# Designing an antibody Fv against a Vibrio DUF3081 family protein

Target, a DUF3081 family protein from Vibrio (possibly one domain of it): MSYKIDPNDIQHTYDLVMSRGIPTEHGRVLDGVEARVDCGDYEVYLRGYGAQVKMRGHNSYHVDYAEQALRDDFLRRVAAMAK

Starting Fv, with VH and VL each numbered sequentially: VH: QVQLVQSGAEVKKPGSSVKVSCKASGGTISYYPISWVRQAPGQGLEWMGWIYPRSGTTNYAQKFQGRVIITADESSNTAYMELNSLKSEDTAVYYCAKGIVILIRTKPYYGVSFIDIWGQGTMVTVSS VL: DIVLTQTPLSLPVSLGDQASISCRSSQSFVDDNGYTVLHWYLQKPGQSPKLLIYKISNRASGVPDRFSGSGSGTDFTLKISRVEAEDLGVYFCSQIDETGPFTFGAGTKLELK

Predicted complex (target, then binder):
Amino acid sequence: MSYKIDPNDIQHTYDLVMSRGIPTEHGRVLDGVEARVDCGDYEVYLRGYGAQVKMRGHNSYHVDYAEQALRDDFLRRVAAMAK
Amino acid sequence: QVQLVQSGAEVKKPGSSVKVSCKASGGTISYYPISWVRQAPGQGLEWMGWIYPRSGTTNYAQKFQGRVIITADESSNTAYMELNSLKSEDTAVYYCAKGIVILIRTKPYYGVSFIDIWGQGTMVTVSS
Amino acid sequence: DIVLTQTPLSLPVSLGDQASISCRSSQSFVDDNGYTVLHWYLQKPGQSPKLLIYKISNRASGVPDRFSGSGSGTDFTLKISRVEAEDLGVYFCSQIDETGPFTFGAGTKLELK
Repeated sequence: MSYKIDPNDIQHTYDLVMSRGIPTEHGRVLDGVEARVDCGDYEVYLRGYGAQVKMRGHNSYHVDYAEQALRDDFLRRVAAMAK
Repeated sequence: QVQLVQSGAEVKKPGSSVKVSCKASGGTISYYPISWVRQAPGQGLEWMGWIYPRSGTTNYAQKFQGRVIITADESSNTAYMELNSLKSEDTAVYYCAKGIVILIRTKPYYGVSFIDIWGQGTMVTVSS
Repeated sequence: DIVLTQTPLSLPVSLGDQASISCRSSQSFVDDNGYTVLHWYLQKPGQSPKLLIYKISNRASGVPDRFSGSGSGTDFTLKISRVEAEDLGVYFCSQIDETGPFTFGAGTKLELK
């Protein structure tokens, strides 16, 4: 039912956006996905397309979203960028 | 630290055009929204428009639509503002200014937050 | 169009005075991230403007803590706890709705009595 993202894709996309994105106030943005450095207790913070994901440790991530379709579209885009 | 250095003062006749340059150092100009803002003698600040990073899409204030052209050249790391059909009312100091991109989370395009770095200004005098 | 109304337009002070500058927006605006985007710039005599305060109350790098910003909705205030000579100049408030246009208030000239 819900799209299940590989946590490795979350990390890889974060690294990609940080290396190839353009500067924002709190990080960098590439193709509508922002990687943020204001992570708090998390190691990875990505957002865009009406959703966001924060990840800590191995495989421990949390997604915030306005609706299910936005969540899945965002996570699919994060996974596609990781390739 | 990004710095913006503008071209020198210009004296122009009514009906002519001016093109002011704005060279960035300490950063890549196409990474930032670049605004142009003018200030007539003894007056306040008037935003003219900006150019978006990478795409080069422009947004002009309605007052200047059709008279202003804002461009950027990544190879020279320089932005330009051209103002056509000059009148005496266009006598002002013209500033280039760097903003910061923000993500509009629900939209496929980027916003602009605030201006953090200004050029030194270019005086343009329009007189017959 | 957003209209920003600053009061006063001229603020004569003595060094060491507390100063307060008001900016009123014609409409309330909150960005996609939930932040009200109201900024302050200082233009010292003979210089270009410089960022002073962003997003109501955040001091730009190098701005001393005698400057503070506050406000909500449509009413915003910049305060200087003790005016120094280097603080003299014209203060502008500014607002943008993320995509433009960028709007400036008319300015408040902080000057010696």

Every structure and outcome here comes from computational prediction, with nothing measured in a laboratory.

## Mutant 1

Problem: VH Val101 in CDR-H3 packs against target Ile22, while framework residue VL Tyr54 grazes target Glu25. Is VH p.Val101Thr + VL p.Tyr54Thr predicted to help or hurt?

Solution: It hurts, so the starting design remains the current lead. VH Thr101 meets target Thr24 and forms a backbone hydrogen bond with Glu25, while VL Thr54 has no lasting contact. New contacts appear elsewhere, but VH Pro53, Arg54 and Ile100 each lose one. This rearrangement seems a poor trade, though neither replacement can be blamed alone.

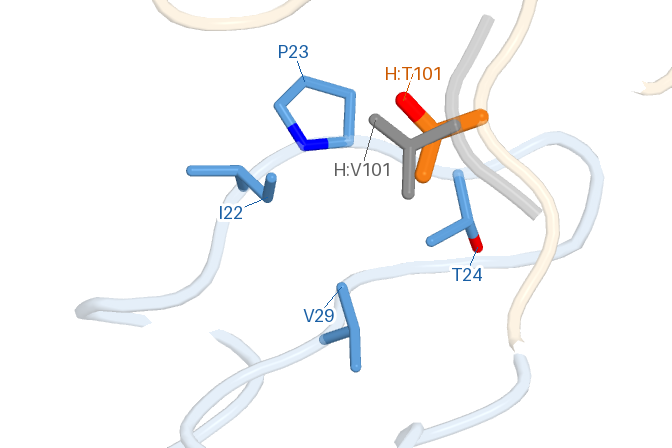
VH p.Val101Thr near target Ile22, Pro23 and Thr24, with the old side chain gray, the new one orange and target residues blue. Each close-up shows one of several predicted models, with close polar atoms joined by dashes; the description keeps to bonds found in a majority of the models.

## Mutant 2

Problem: VH Arg54 in CDR-H2 hydrogen-bonds to the backbone of target Arg20 and rests on Ile22. VH Phe114 in CDR-H3 brushes target Glu25. Could you say whether VH p.Arg54Phe + VH p.Phe114Tyr is favourable for predicted binding?

Solution: No, it is unfavourable. VH Phe54 still meets target Ile22 but lacks the hydrogen bond, VH Tyr114 remains marginal, and VH Pro53 loses target Ile22. The rigid ring may crowd its neighbour, but the two replacements' effects cannot be separated.

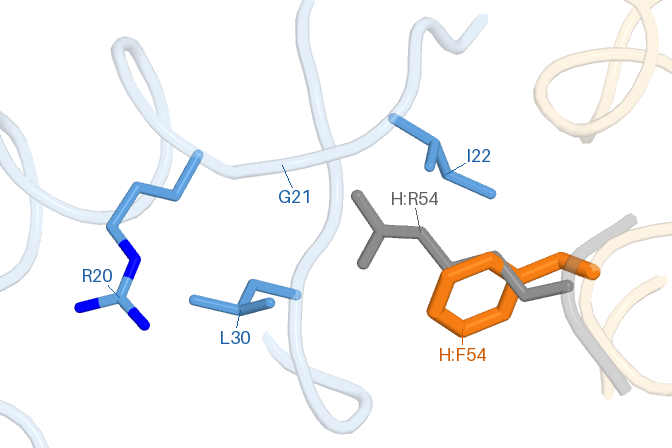
VH p.Arg54Phe beside target Arg20, Gly21 and Ile22.

## Mutant 3

Problem: VH Thr106 in CDR-H3 has no lasting contact with the target. What is the predicted binding outcome of VH p.Thr106Pro?

Solution: A large reduction, with no reliable binding arrangement. Contacts do not explain this. Proline restricts the backbone and may distort the loop beside VH Arg105, which forms backbone hydrogen bonds with the target.

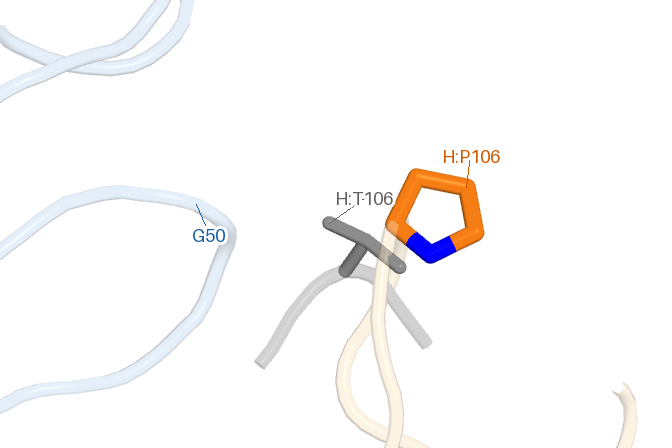
VH p.Thr106Pro near target Gly50.

## Mutant 4

Problem: VH Tyr32 in CDR-H1 lies against target Pro23. Could VH p.Tyr32Phe weaken the modelled interaction?

Solution: Yes, it likely weakens it. VH Phe32 no longer touches the target consistently. Only a hydroxyl is removed, so that group may extend the ring's reach or help position it.

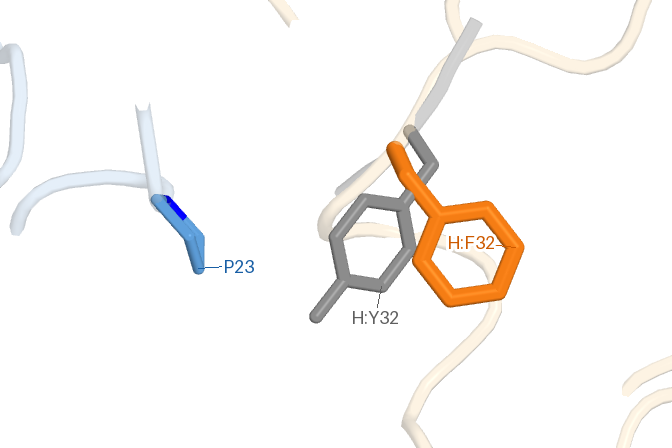
VH p.Tyr32Phe beside target Pro23.

## Mutant 5

Problem: VH Leu103 in CDR-H3 packs against the target's strand residues Gly32, Glu34 and Arg47. VL Asn33 in CDR-L1 hydrogen-bonds to the same arginine. True or false: VH p.Leu103Phe + VL p.Asn33Asp changes predicted binding very little.

Solution: False; it deteriorates sharply, and the complex cannot be modelled with confidence. Aspartate could in principle pair with target Arg47, but the phenyl ring may be too bulky. This pair does not isolate either effect.

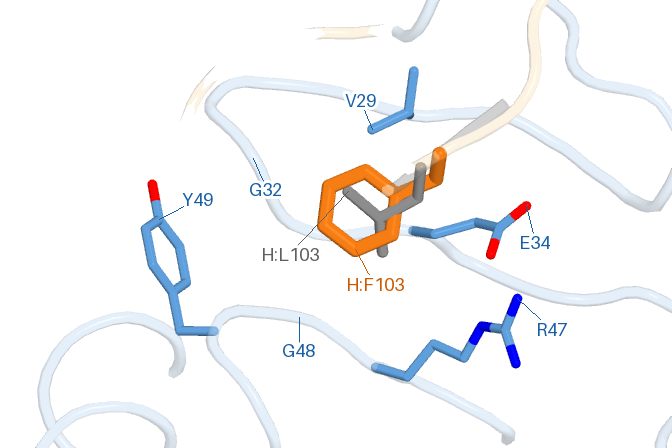
VH p.Leu103Phe near target Gly32, Glu34 and Arg47.

## Mutant 6

Problem: VH Leu103 sits against target Gly32, Glu34 and Arg47, whereas VH Gly111, also in CDR-H3, makes no persistent contact. Does VH p.Leu103Phe + VH p.Gly111Leu help or hurt predicted binding?

Solution: It hurts badly, leaving the Fv without a dependable placement. Both replacements add bulk, and losing glycine may also restrict the loop's shape. Phenylalanine at VH 103 is shared with the previous mutant, making it a suspect.

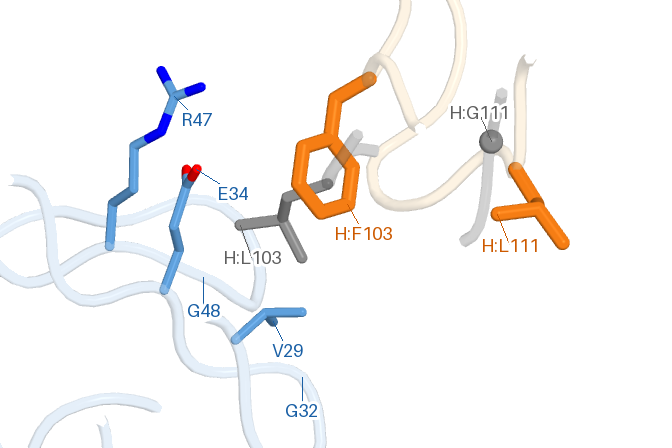
VH p.Leu103Phe + VH p.Gly111Leu laid onto the current lead's pose, near target Val29, Gly32, Glu34 and Arg47.

## Mutant 7

Problem: In CDR-H1, VH Tyr31 covers target Ile22 and Pro23, and VH Tyr32 also touches that proline. Would VH p.Tyr31Ser + VH p.Tyr32Val be a favourable change in the prediction?

Solution: No, strongly unfavourable, and no trustworthy complex emerges. Removing both rings probably leaves too little surface against this nonpolar stretch of target loop, though the two positions need not matter equally.

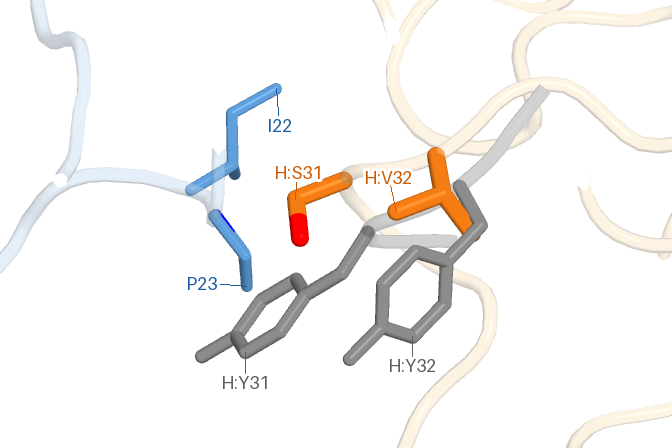
VH p.Tyr31Ser + VH p.Tyr32Val overlaid on the current lead's pose, beside target Ile22 and Pro23.

## Mutant 8

Problem: VH Ile100 in CDR-H3 rests on target Thr24, and VH Leu103 on target Gly32, Glu34 and Arg47. What does VH p.Ile100Thr + VH p.Leu103Thr do to computed binding?

Solution: It causes a large reduction, with the docking left uncertain. Threonine is smaller and more polar than either original residue, so packing may suffer at two patches at once.

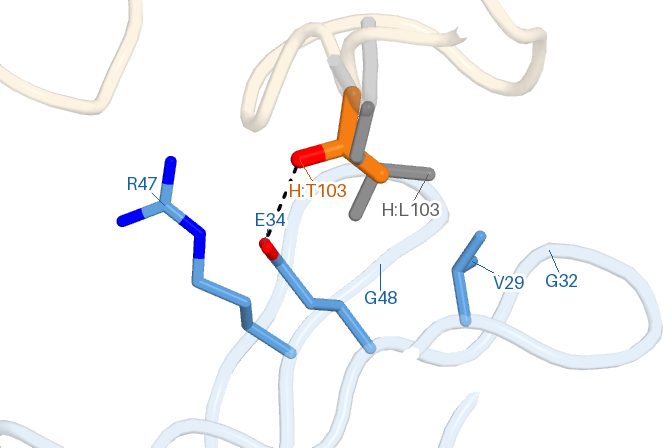
VH p.Leu103Thr near target Gly32, Glu34 and Arg47.

## Mutant 9

Problem: VH Leu103 touches target Gly32, Glu34 and Arg47. VH Arg105 forms backbone hydrogen bonds with target Tyr49 and Gly50, and its positive charge lies near target Arg47. Could VH p.Leu103Glu + VH p.Arg105Glu weaken the predicted interaction?

Solution: Yes, it likely weakens it greatly, and no credible arrangement is found. Glutamate might complement target Arg47, but at VH 103 it would also approach the negative target Glu34. Burying charge in place of leucine could outweigh any attraction.

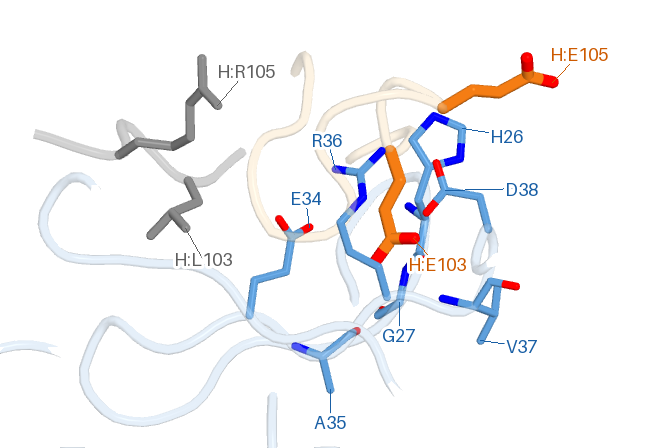
VH p.Leu103Glu + VH p.Arg105Glu laid onto the current lead's pose, with target Glu34, Arg36 and Asp38 among the residues drawn.

## Mutant 10

Problem: VH Ile100 packs against Thr24 in the target's loop. True or false: VH p.Ile100Ser leaves predicted binding almost unchanged.

Solution: False; it deteriorates steeply, and the Fv's position becomes uncertain. This single replacement suggests that isoleucine's nonpolar bulk matters, whether for covering target Thr24 or for supporting CDR-H3.

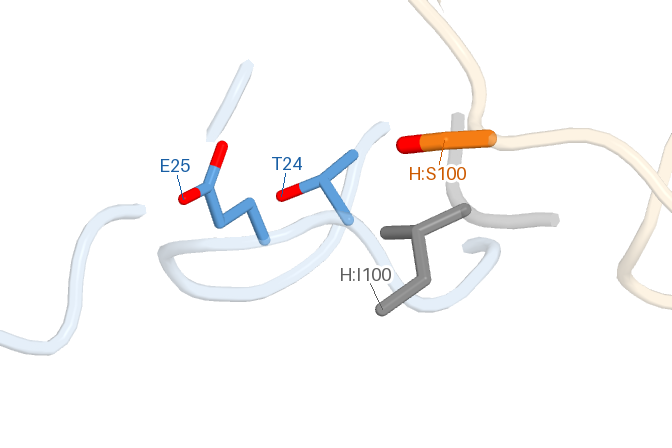
VH p.Ile100Ser beside target Thr24 and Glu25.

## Mutant 11

Problem: VH Val101 touches target Ile22, and VL Lys55 in CDR-L2 forms a salt bridge with target Glu25. Is VH p.Val101Tyr + VL p.Lys55Asn expected to help or hurt?

Solution: It hurts severely, yielding no convincing complex. Tyrosine may overfill the valine's space, and neutral asparagine cannot form the salt bridge. Either or both could be responsible.

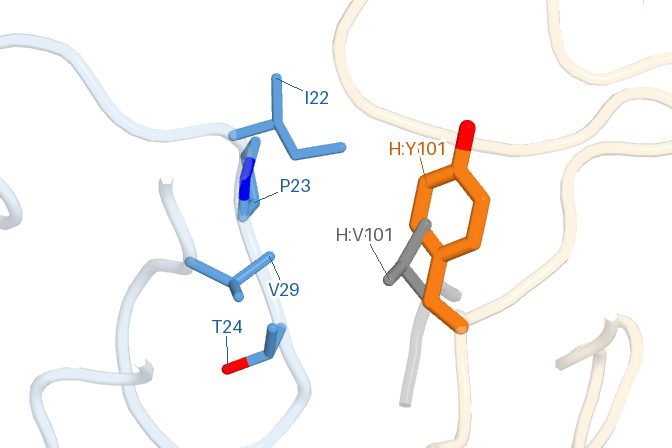
VH p.Val101Tyr overlaid on the current lead's pose, near target Ile22, Pro23, Thr24 and Val29.

## Mutant 12

Problem: VH Leu103 lies across target Gly32, Glu34 and Arg47. Is VH p.Leu103Phe, on its own, favourable for predicted binding?

Solution: No, it is highly unfavourable, again without a reliable docking. This replacement alone could therefore account for mutants 5 and 6, leaving their other replacements unjudged. The site probably accommodates leucine's shape but not a broad, rigid ring.

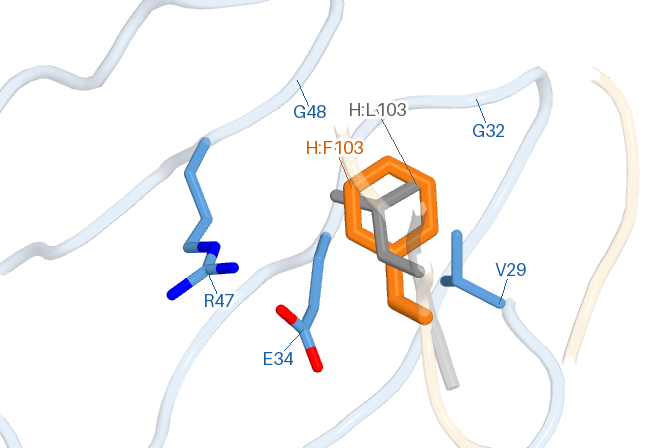
VH p.Leu103Phe among target Val29, Gly32, Glu34, Arg47 and Gly48.

## Mutant 13

Problem: VH Arg105 hydrogen-bonds through its backbone to target Tyr49 and Gly50, with its side chain near the like-charged target Arg47. What is the predicted binding outcome of VH p.Arg105Leu?

Solution: A large improvement, and this mutant becomes the current lead. VH Leu105 keeps the backbone bonds and now packs against target Arg47, Gly48 and Gly50. It probably both relieves charge repulsion and fits snugly on the surface those glycines leave exposed.

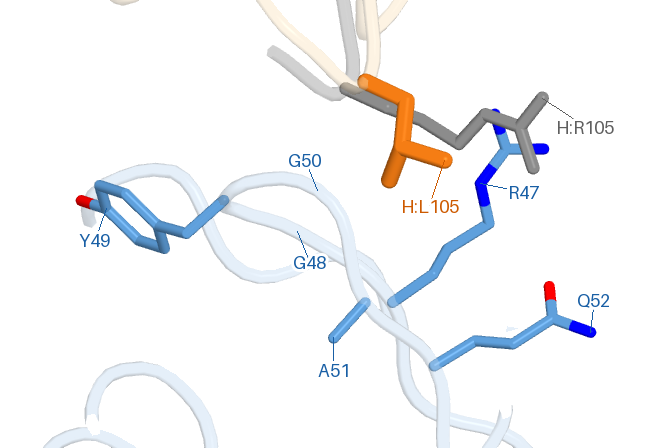
VH p.Arg105Leu beside target Arg47, Gly48, Tyr49 and Gly50.

## Mutant 14

Problem: VH Arg54 touches target Ile22 and hydrogen-bonds to the backbone of target Arg20, a helix residue. Could VH p.Arg54Gly weaken the modelled interaction?

Solution: Unlikely; it should stay similar, and the current lead is kept. VH Gly54 has no lasting target contact, so the arginine's interactions appear dispensable here. That hints that mutant 2 suffered from its ring or its second replacement more than from the missing hydrogen bond.

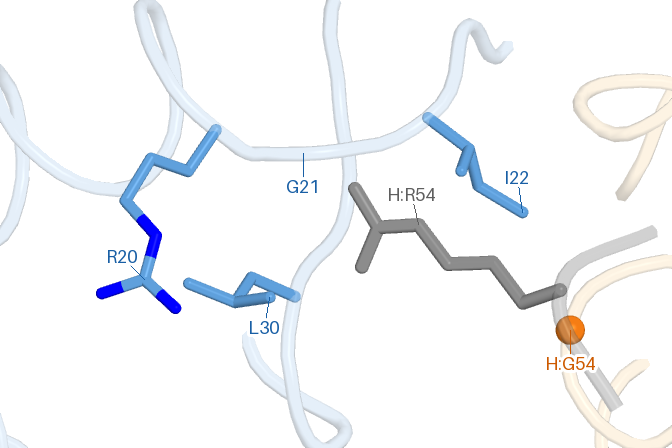
VH p.Arg54Gly near target Arg20, Gly21 and Ile22.

## Mutant 15

Problem: VH Tyr31 packs against target Ile22 and Pro23, and VL Tyr54 only skims target Glu25. True or false: compared with the current lead, VH p.Tyr31Asn + VL p.Tyr54Phe changes predicted binding very little.

Solution: False; it improves, and both replacements join VH Leu105 in the current lead. VH Asn31 touches only target Pro23, VL Phe54 still skims target Glu25, and VH Arg54 gains a hydrogen bond to the backbone of target Gly21. The smaller residue at VH 31 may let neighbouring loops settle, but neither replacement earns the credit alone.

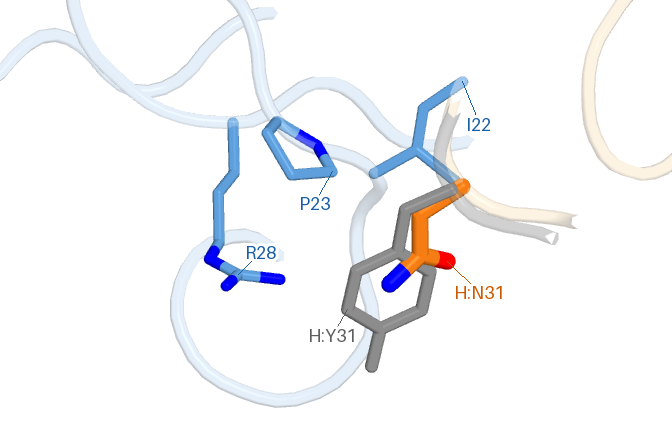
VH p.Tyr31Asn near target Ile22, Pro23 and Arg28.

## Mutant 16

Problem: VH Leu105 packs against target Arg47, Gly48 and Gly50, with backbone bonds to Tyr49 and Gly50. Does VH p.Leu105Ile help or hurt predicted binding?

Solution: It hurts. VH Ile105 retains the same partners, so its contacts do not explain the decline, although VH Arg54 loses its bond to target Gly21. Branching closer to the backbone may subtly worsen the fit.

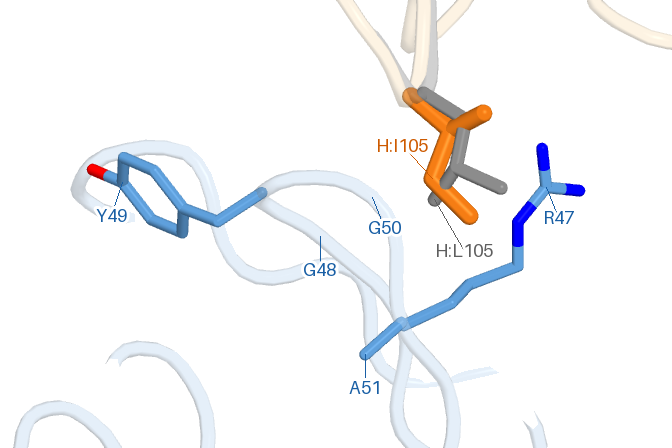
VH p.Leu105Ile beside target Arg47, Gly48, Tyr49 and Gly50.

## Mutant 17

Problem: VH Leu105 supplies both packing and backbone bonds along the target's stretch from Arg47 to Gly50. Could you say whether VH p.Leu105Gln is predicted to be favourable?

Solution: No, it is very unfavourable. VH Gln105 still touches target Arg47 and Gly48 and hydrogen-bonds to the backbone of Ala51, but loses the Gly50 packing and both backbone partners. Since glutamine is neutral, avoiding positive charge seems insufficient, and leucine's nonpolar fit probably matters too.

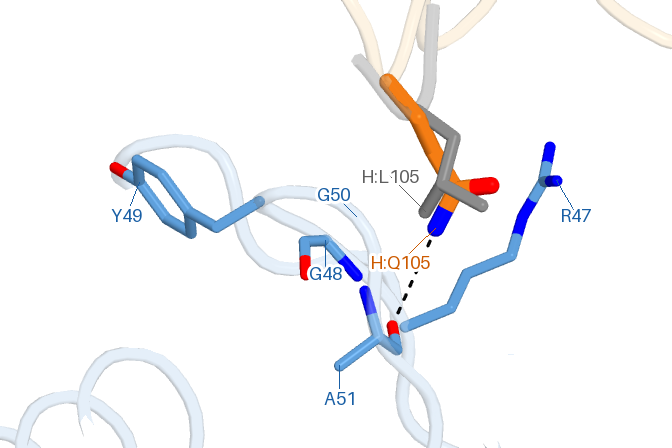
VH p.Leu105Gln near target Arg47, Gly48, Gly50 and Ala51.

## Mutant 18

Problem: VH Leu103 rests on target Gly32, Glu34 and Arg47. What binding outcome is expected from VH p.Leu103Gln?

Solution: A reduction, so the current lead stands. VH Gln103 hydrogen-bonds to the backbones of target Gly32 and Arg47 and packs against Glu34 and Arg47, while VH Arg54 loses its bond to target Gly21. The flexible side chain seems to fit, but its new bonds may not repay the cost of burying an amide.

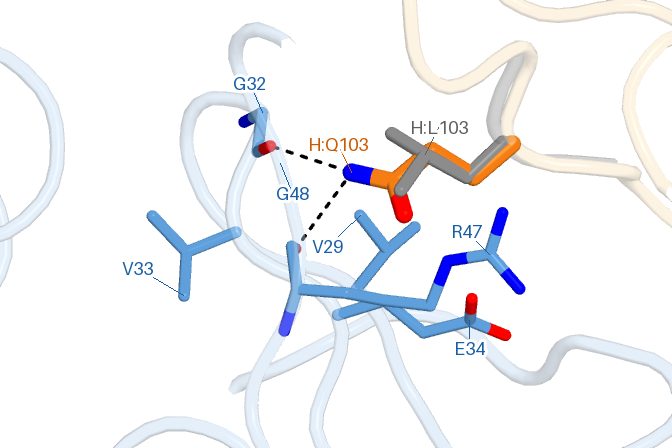
VH p.Leu103Gln among target Gly32, Glu34 and Arg47.

## What the predictions favor

The best design is mutant 15, carrying VH p.Tyr31Asn + VH p.Arg105Leu + VL p.Tyr54Phe. Its interface is modelled confidently, and its predicted binding is far better than the starting design's.

Final Fv: VH: QVQLVQSGAEVKKPGSSVKVSCKASGGTISNYPISWVRQAPGQGLEWMGWIYPRSGTTNYAQKFQGRVIITADESSNTAYMELNSLKSEDTAVYYCAKGIVILILTKPYYGVSFIDIWGQGTMVTVSS VL: DIVLTQTPLSLPVSLGDQASISCRSSQSFVDDNGYTVLHWYLQKPGQSPKLLIFKISNRASGVPDRFSGSGSGTDFTLKISRVEAEDLGVYFCSQIDETGPFTFGAGTKLELK

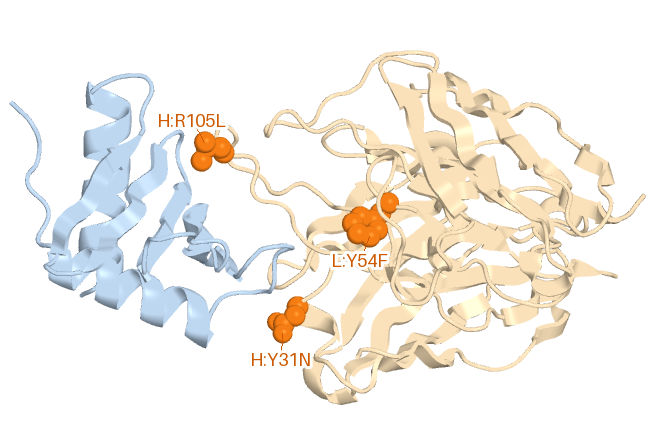
The whole final complex, with the target pale blue, the binder pale orange and side chains that differ from the start as orange spheres.

The predictions favor nonpolar, closely fitting CDR-H3 side chains. Leucine is preferred at VH 103, against target Gly32, Glu34 and Arg47, and at VH 105, where it covers target Arg47, Gly48 and Gly50 while keeping backbone bonds to Tyr49 and Gly50.

Along the target loop from Ile22 to Glu25, they favor isoleucine at VH 100 and tyrosine at VH 32. The best design also retains VH Pro53 and Val101 on target Ile22, VH Tyr110 on target Val29 and Gly32, and the salt bridge from VL Lys55 to target Glu25, though none is tested alone. VH Asn31 and VL Phe54 are favored as a pair, and VH 54 tolerates glycine.

The predictions argue against phenylalanine or glutamine at VH 103, against arginine, glutamine or even isoleucine at VH 105, and against serine at VH 100, phenylalanine at VH 32 and proline at VH 106. On this surface, shape and nonpolar packing appear to count for more than added side-chain hydrogen bonds.